A methionine on a strand of the target, a pentraxin family member from Lingula unguis, marked the center of the site. An 85-residue minibinder started with two helices laid across this residue and the neighboring strands and loops. All structures were computed, and each effect was judged from a predicted interface, with nothing measured in a laboratory.

Target sequence: MRFLTASVLLLSAGLSISDKTTILRLPSPQTTKSYVKLQAATPAMTALTACLRAKTAFTGNGSSHFLSYAVGSMDNAFLFAYNGNGVIYSLVFNAIKDTSVSKVHDGAWHHWCFSWNSRGGKWTVYKDGMPAAAGTGFQTDKTIPTNGVWIVGQDQDTVGGGFDATQAYVGDITSINVWNTDNIDVAAVANCGDNFGGNVISWYDVSKEIHEVSTYREDLCKLK

Starting binder: DIEELFEEYKEDLIDLIFDGGPSDDEAYEIIIEVLYKFYEEVMEEKKKENDFGKEDLTNEQIEEIYELVNKLYKEGEEIIEKRKK

The predicted pose of the binder on its target:
Amino acid sequence: MRFLTASVLLLSAGLSISDKTTILRLPSPQTTKSYVKLQAATPAMTALTACLRAKTAFTGNGSSHFLSYAVGSMDNAFLFAYNGNGVIYSLVFNAIKDTSVSKVHDGAWHHWCFSWNSRGGKWTVYKDGMPAAAGTGFQTDKTIPTNGVWIVGQDQDTVGGGFDATQAYVGDITSINVWNTDNIDVAAVANCGDNFGGNVISWYDVSKEIHEVSTYREDLCKLK
Amino acid sequence: DIEELFEEYKEDLIDLIFDGGPSDDEAYEIIIEVLYKFYEEVMEEKKKENDFGKEDLTNEQIEEIYELVNKLYKEGEEIIEKRKK
Repeated sequence: MRFLTASVLLLSAGLSISDKTTILRLPSPQTTKSYVKLQAATPAMTALTACLRAKTAFTGNGSSHFLSYAVGSMDNAFLFAYNGNGVIYSLVFNAIKDTSVSKVHDGAWHHWCFSWNSRGGKWTVYKDGMPAAAGTGFQTDKTIPTNGVWIVGQDQDTVGGGFDATQAYVGDITSINVWNTDNIDVAAVANCGDNFGGNVISWYDVSKEIHEVSTYREDLCKLK
Repeated sequence: DIEELFEEYKEDLIDLIFDGGPSDDEAYEIIIEVLYKFYEEVMEEKKKENDFGKEDLTNEQIEEIYELVNKLYKEGEEIIEKRKK
């Protein structure tokens, strides 16, 4: 018995420790005051995968933004959002990819990923660990610039600001992870039993500057 | 047999998209539609493997299905890349 020491016995008593993660609750009504700034050193990216878990029933008239990334002279370097019809869209390098993936605001928890590679412009949207839409030729040979600002819950019309309340996300969101590659095992990342962190943003590790957003902790496997 | 089912759907993808008839975007739409049909059929086959009266899938079975679906997606991506030659 190689690990049955007093320390191992204390760990056994502590096996009730939670897999709980921090969940952000962005309020209704929509407001520019509620957002979270993520402190992540971001390299220039010729590919990315952005994943998150979200629960919303909000059906506002405009787009609602999970995550935005703005850089210097480019306020729309990357967006992950849904439109007023509840359809996922993303923006890369000032161009929108409107997907066919709908019913984002069905009031249930979903795991969403968007992947993109500038080589060939290949993109995929994943819903709950499975591919839901894909295509090519989207923003081929573009580079998402380094050293931008990541904001949860708002679109940025200026770097780190310029929010518009009609574009604010209302609902719960967590598990925001970003990789600088499109070669990610999304089924594994979507599994609630595994807590994979991105190499650009790891939700567990990233420093969060919280502005008028409520937080709570919950077991990932309860967010089904 | 799940392995036979996988190979059947892989051949369906080849038949539908390899010949270069559909555009790349149309081919991805076909791949997604085939994946959902495969998913549903594998779900039913996995249920048949369970004891009579136990139709619910275990978490392990569900994870196996997701792995197979994403494996088939990778096969579809490879077909699109190969047909460009």

The first candidate was I32W, in binder helix 2, where the isoleucine rested against target P131, A132 and A133. The variant showed far poorer predicted binding. No reliable pose emerged, suggesting that an indole was too bulky for this close approach to the strand.

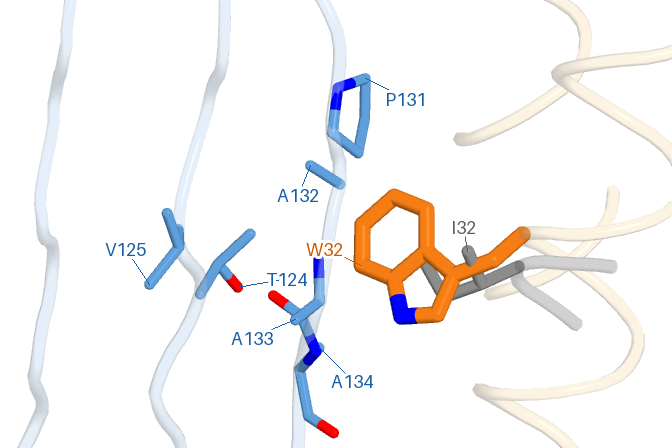
Binder I32W near target P131, A132 and A133, with the old side chain gray, the new one orange and target residues blue. These views use one predicted model apiece and draw its polar contacts as dashes; the discussion ignores those that don't recur across predictions.

E63V, in helix 3, replaced a glutamate hydrogen-bonded to target N191. The prediction made it a winner for binding, and it entered the working design. Valine lay against N191, while binder Y66 reached target A187 and binder E67 came near the like-charged target D185. A small nonpolar group may have seated this end of the helix better than a carboxylate.

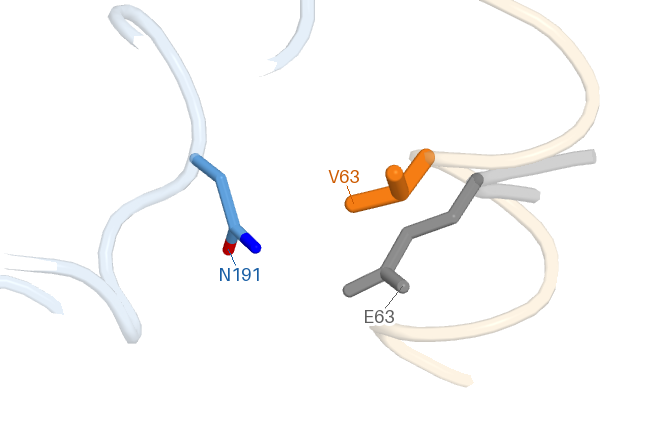
Binder E63V beside target N191.

N59T altered a helix 3 asparagine that only grazed target N191 and C192. With this substitution, the target was expected to find the binder a far looser partner. The complex could not be modelled with confidence, and such slight contacts did not explain the loss.

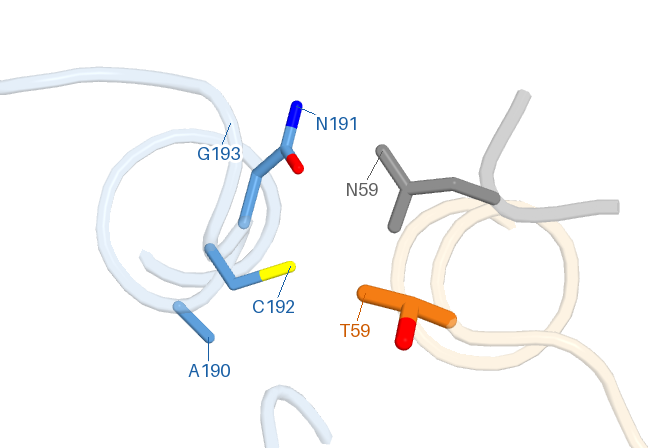
Binder N59T, overlaid on the earlier pose, near target N191 and C192.

Y36F removed the hydroxyl from a helix 2 tyrosine that touched target M130 and hydrogen-bonded to the backbone of P131. The variant showed much weaker computed binding and had no dependable pose. Because the ring was retained, the missing hydrogen bond was the likely cause.

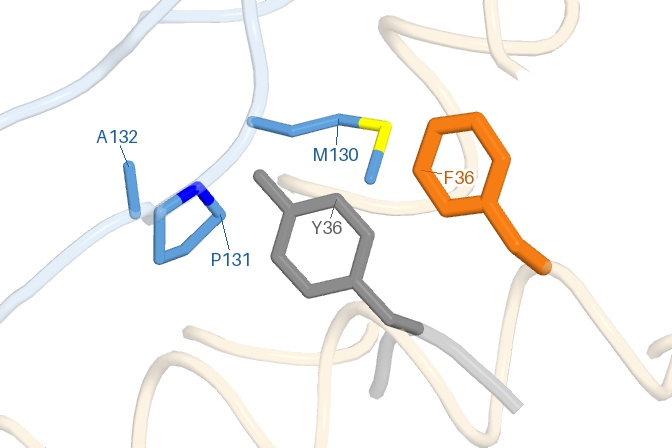
Binder Y36F, overlaid on the earlier pose, near target M130 and P131.

Y73E replaced a helix 3 tyrosine that hydrogen-bonded to target K122 and T124 and covered T124, P131 and A134. It was a heavy loser for predicted binding, and the binder's placement became uncertain. Glutamate could in principle pair with the lysine, but probably could not replace the ring's broad contact.

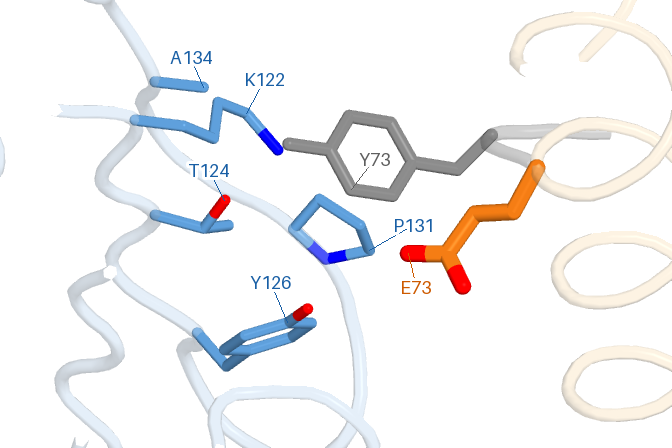
Binder Y73E, overlaid on the earlier pose, near target K122, T124, P131 and A134.

E67Y changed the helix 3 glutamate that touched target A187 and sat near the negative charge of D185. It was predicted to make the binder a much looser partner, and no trustworthy pose was found. Any relief of repulsion was perhaps outweighed by the poor fit of a rigid ring.

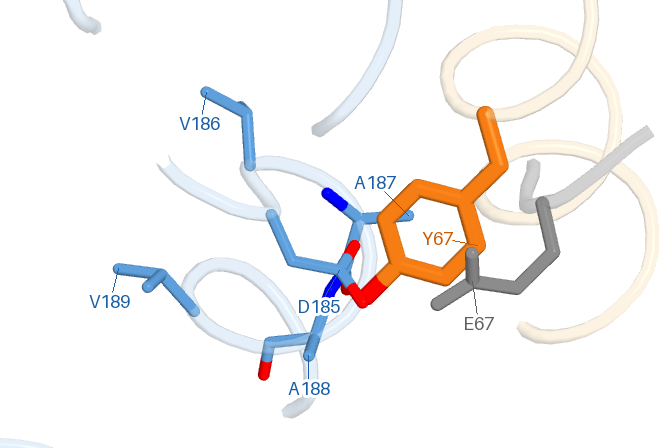
Binder E67Y, overlaid on the earlier pose, near target D185 and A187.

V69I added a carbon to a helix 3 valine lying against target M130. The variant showed far poorer modelled binding. Isoleucine still touched M130, and binder E67 moved away from target D185. Neither observation explained the loss, although crowding around the methionine was possible.

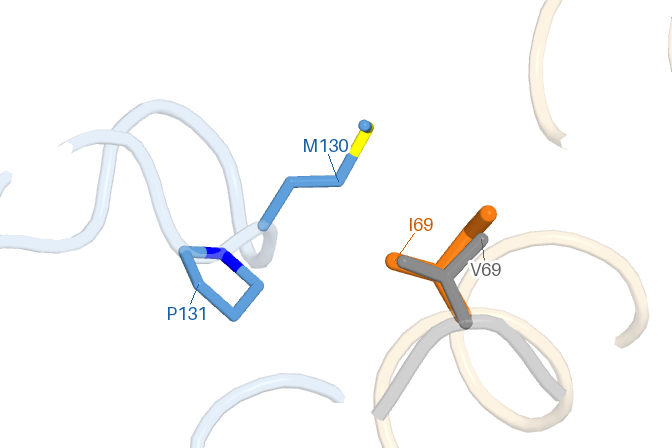
Binder V69I beside target M130 and P131.

Y36W returned to the tyrosine that met target M130 and the backbone of P131. The prediction rated it a severe loser for binding and gave no credible pose. Like phenylalanine, tryptophan lacks the hydroxyl, which supported the inference that this position needed a precisely placed hydrogen bond.

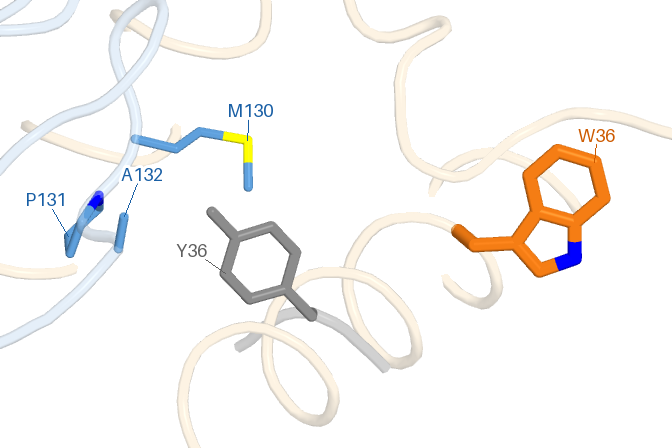
Binder Y36W, overlaid on the earlier pose, near target M130 and P131.

D24Q replaced a helix 2 aspartate in marginal contact with target T136. The target was expected to hold this variant far more loosely, and the docking was unresolved. The contacts offered no explanation, though aspartates near the start of a helix often stabilize the helix itself.

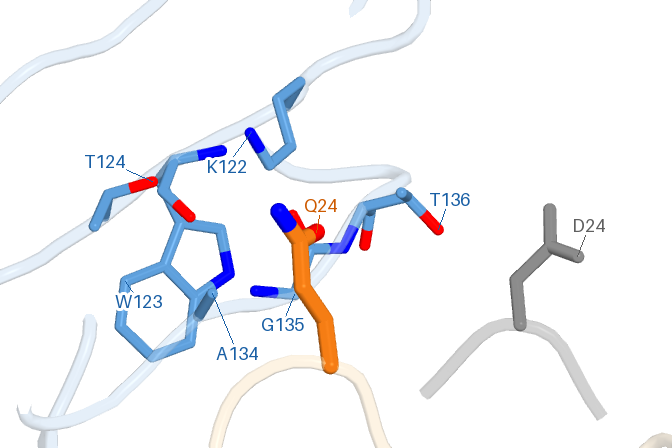
Binder D24Q, overlaid on the earlier pose, near target G135 and T136.

Y66Q replaced a helix 3 tyrosine that hydrogen-bonded to the backbone of target D128 and touched D128, M130 and A187. The variant showed better predicted binding and became the working design. Glutamine kept the backbone bond and the M130 contact. Binder E67 and E77 settled against target D185 and K122, respectively, while binder D25 lost its bond to the target T136 backbone and binder I32 left target P131. A slimmer side chain may have let helix 3 sit closer.

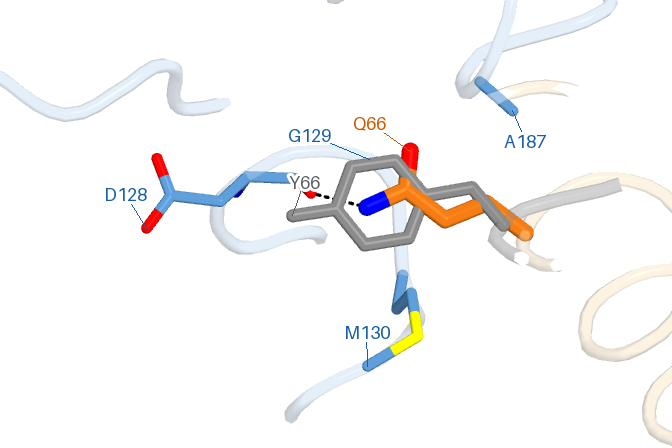
Binder Y66Q among target D128, G129, M130 and A187.

Y28H shrank a helix 2 ring that spanned target K122, A134, G135 and T136. It was computed to be about neutral for binding and was not kept. Histidine touched only A134 and G135, and binder Y73 lost its hydrogen bond to target K122. Covering the alanine and glycine was apparently enough.

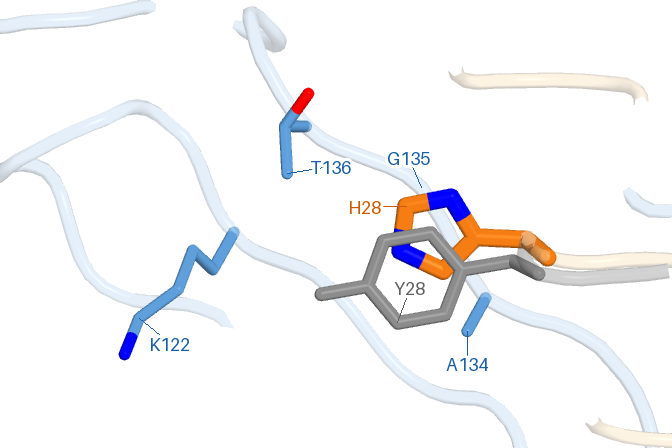
Binder Y28H near target K122, A134, G135 and T136.

Y39M replaced another helix 2 tyrosine lying against target M130. The resulting binder was predicted to be a far looser partner. The new methionine still reached M130, but binder Y36 no longer did, and binder E67 lost touch with target D185. Binder D25 and I32 regained their earlier contacts without making up the deficit. The ring may have helped organize the side chains around M130.

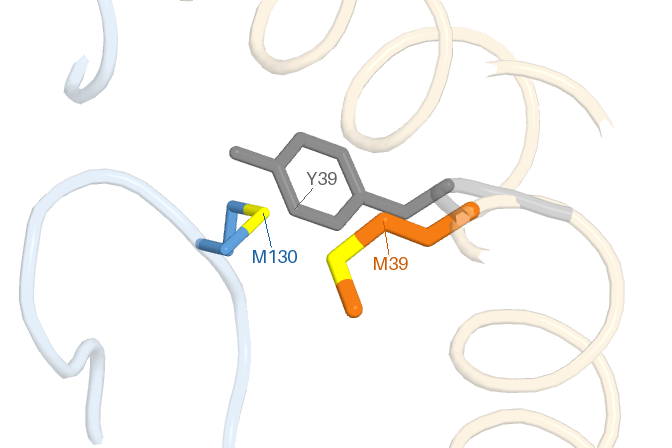
Binder Y39M beside target M130.

N70I removed a helix 3 amide hydrogen-bonded to the backbone of target G129. The variant showed essentially unchanged predicted binding and was set aside. Isoleucine met target P131, as did binder I32, and binder V63 reached target A187 and A188. Binder Y28, Y73 and E77 each gave up a contact with target K122. Nonpolar gains plausibly balanced the losses.

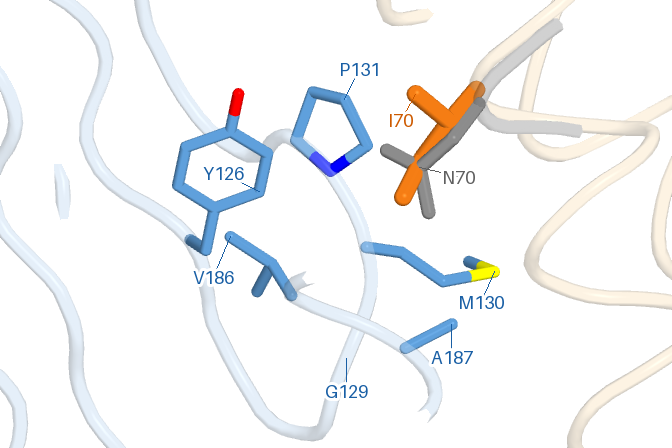
Binder N70I near target G129, M130 and P131.

I32F enlarged the isoleucine that now touched target A132 and A133. It was a large loser for modelled binding. The ring spread from P131 to A134, but binder Y28, L35 and Y36 lost contact with target T136, P131 and M130, respectively. Together with I32W, this suggested that an aromatic group here propped helix 2 away from the target.

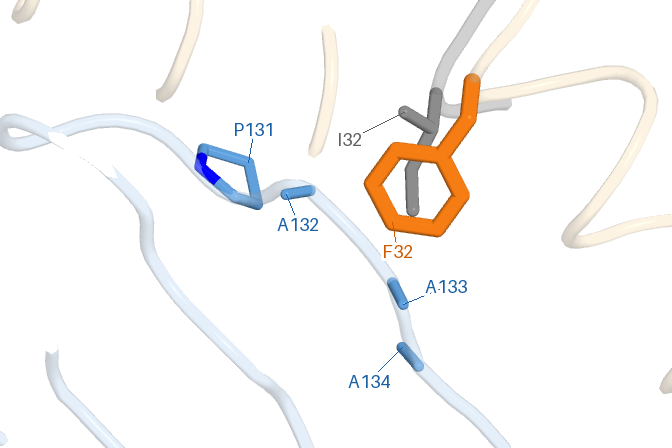
Binder I32F along target P131, A132, A133 and A134.

Y39L put a branched aliphatic group in place of the tyrosine adjoining target M130. The target was expected to find this a much looser partner. Leucine retained that contact and binder I32 regained target P131, but binder V63 and E67 drew away from target N191 and D185. As with Y39M, hydrophobicity alone seemed unable to replace the tyrosine.

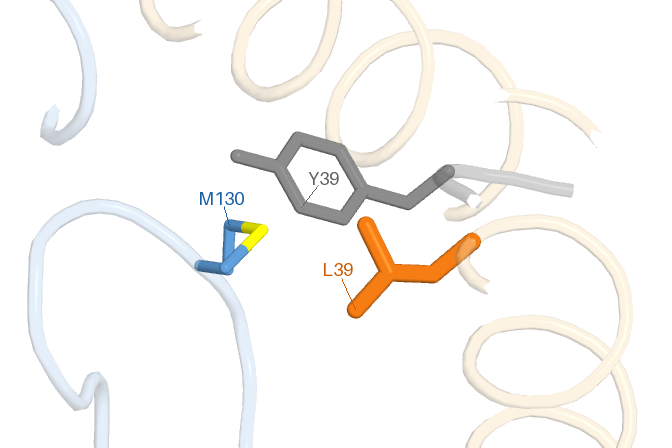
Binder Y39L beside target M130.

Y28E/Y39F changed both the tyrosine over target K122 and A134 to T136 and the tyrosine against target M130. The variant showed far poorer computed binding, with no convincing pose. Neither substitution was tested alone, so the loss could have come from exchanging a ring for a charge at 28, removing the hydroxyl at 39, or both.

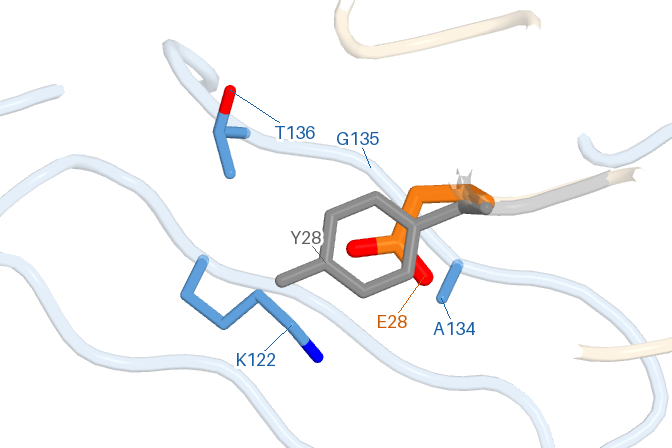
Binder Y28E, overlaid on the earlier pose, near target K122, A134, G135 and T136.

E77V replaced a helix 3 glutamate that formed a salt bridge with target K122. It was roughly neutral for predicted binding and was not carried forward. Valine still touched the lysine, binder Y28 and Y73 lost their contacts with it, and binder I32 regained target P131. The salt bridge probably contributed little, as is common for exposed ion pairs.

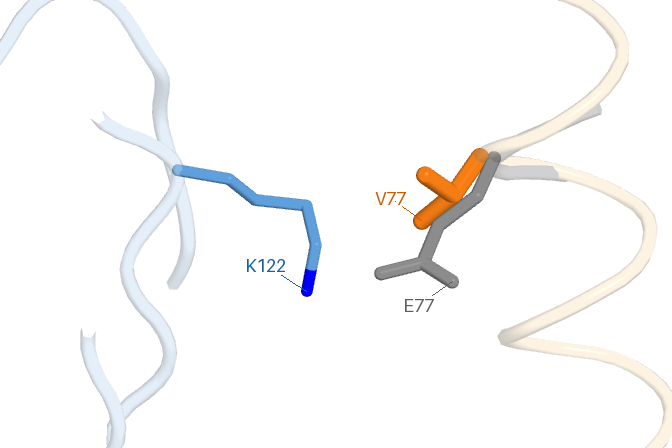
Binder E77V beside target K122.

Y28H/E67R changed the tyrosine spanning target K122 and A134 to T136, along with the glutamate pressed against target D185. The pair was predicted to give the target a tighter partner, and both substitutions entered the working design. Histidine again covered A134 and G135, and arginine formed a salt bridge with D185. Binder I32 regained target P131, while binder Y73 lost its bond to target K122. Since Y28H alone had been about neutral, the gain most likely came from E67R turning repulsion into attraction.

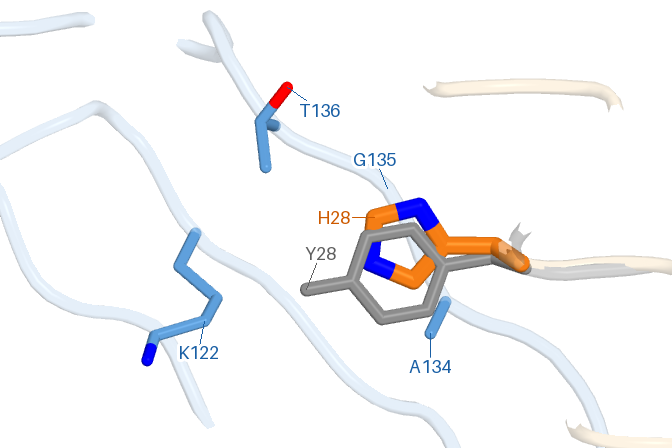
Binder Y28H near target K122, A134, G135 and T136.

The best design carried Y28H/E63V/Y66Q/E67R. Its predicted binding was far better than that of the starting binder, and its interface was modelled with confidence.

Final binder: DIEELFEEYKEDLIDLIFDGGPSDDEAHEIIIEVLYKFYEEVMEEKKKENDFGKEDLTNEQIVEIQRLVNKLYKEGEEIIEKRKK

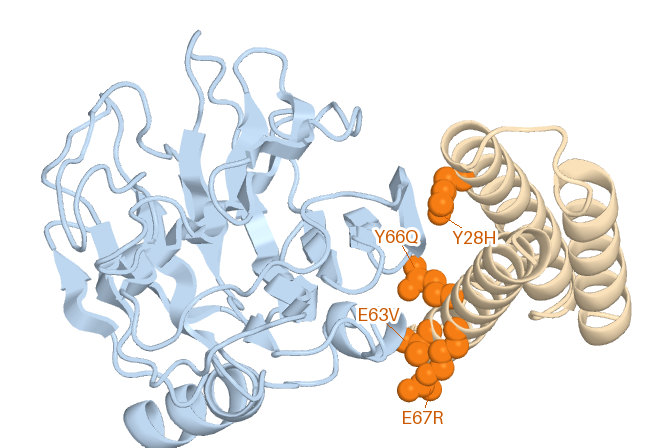
The final complex, with the target pale blue, the binder pale orange and the side chains that differ from the start shown as orange spheres.

Overall, the predictions favored a close fit around target M130 and P131. On the binder, this meant tyrosine at 36 for its backbone hydrogen bond, tyrosine at 39 against the methionine, and tyrosine at 73 over target T124 and P131. Compact aliphatic side chains suited 32 and 69, where isoleucine and valine were preferred to the larger residues tried. Further along the site, the predictions favored valine at 63 by target N191, glutamine at 66 bonding to the target D128 backbone and, by inference, arginine at 67 opposite target D185. Binder positions 28, 70 and 77 were more tolerant, accepting histidine, isoleucine and valine, respectively.

The changes to avoid were aromatic rings at 32 or 67, added bulk at 69, loss of the hydroxyl at 36, aliphatic side chains at 39 and glutamate at 73. The predictions also favored keeping binder D24 and N59, although both made little contact with the target.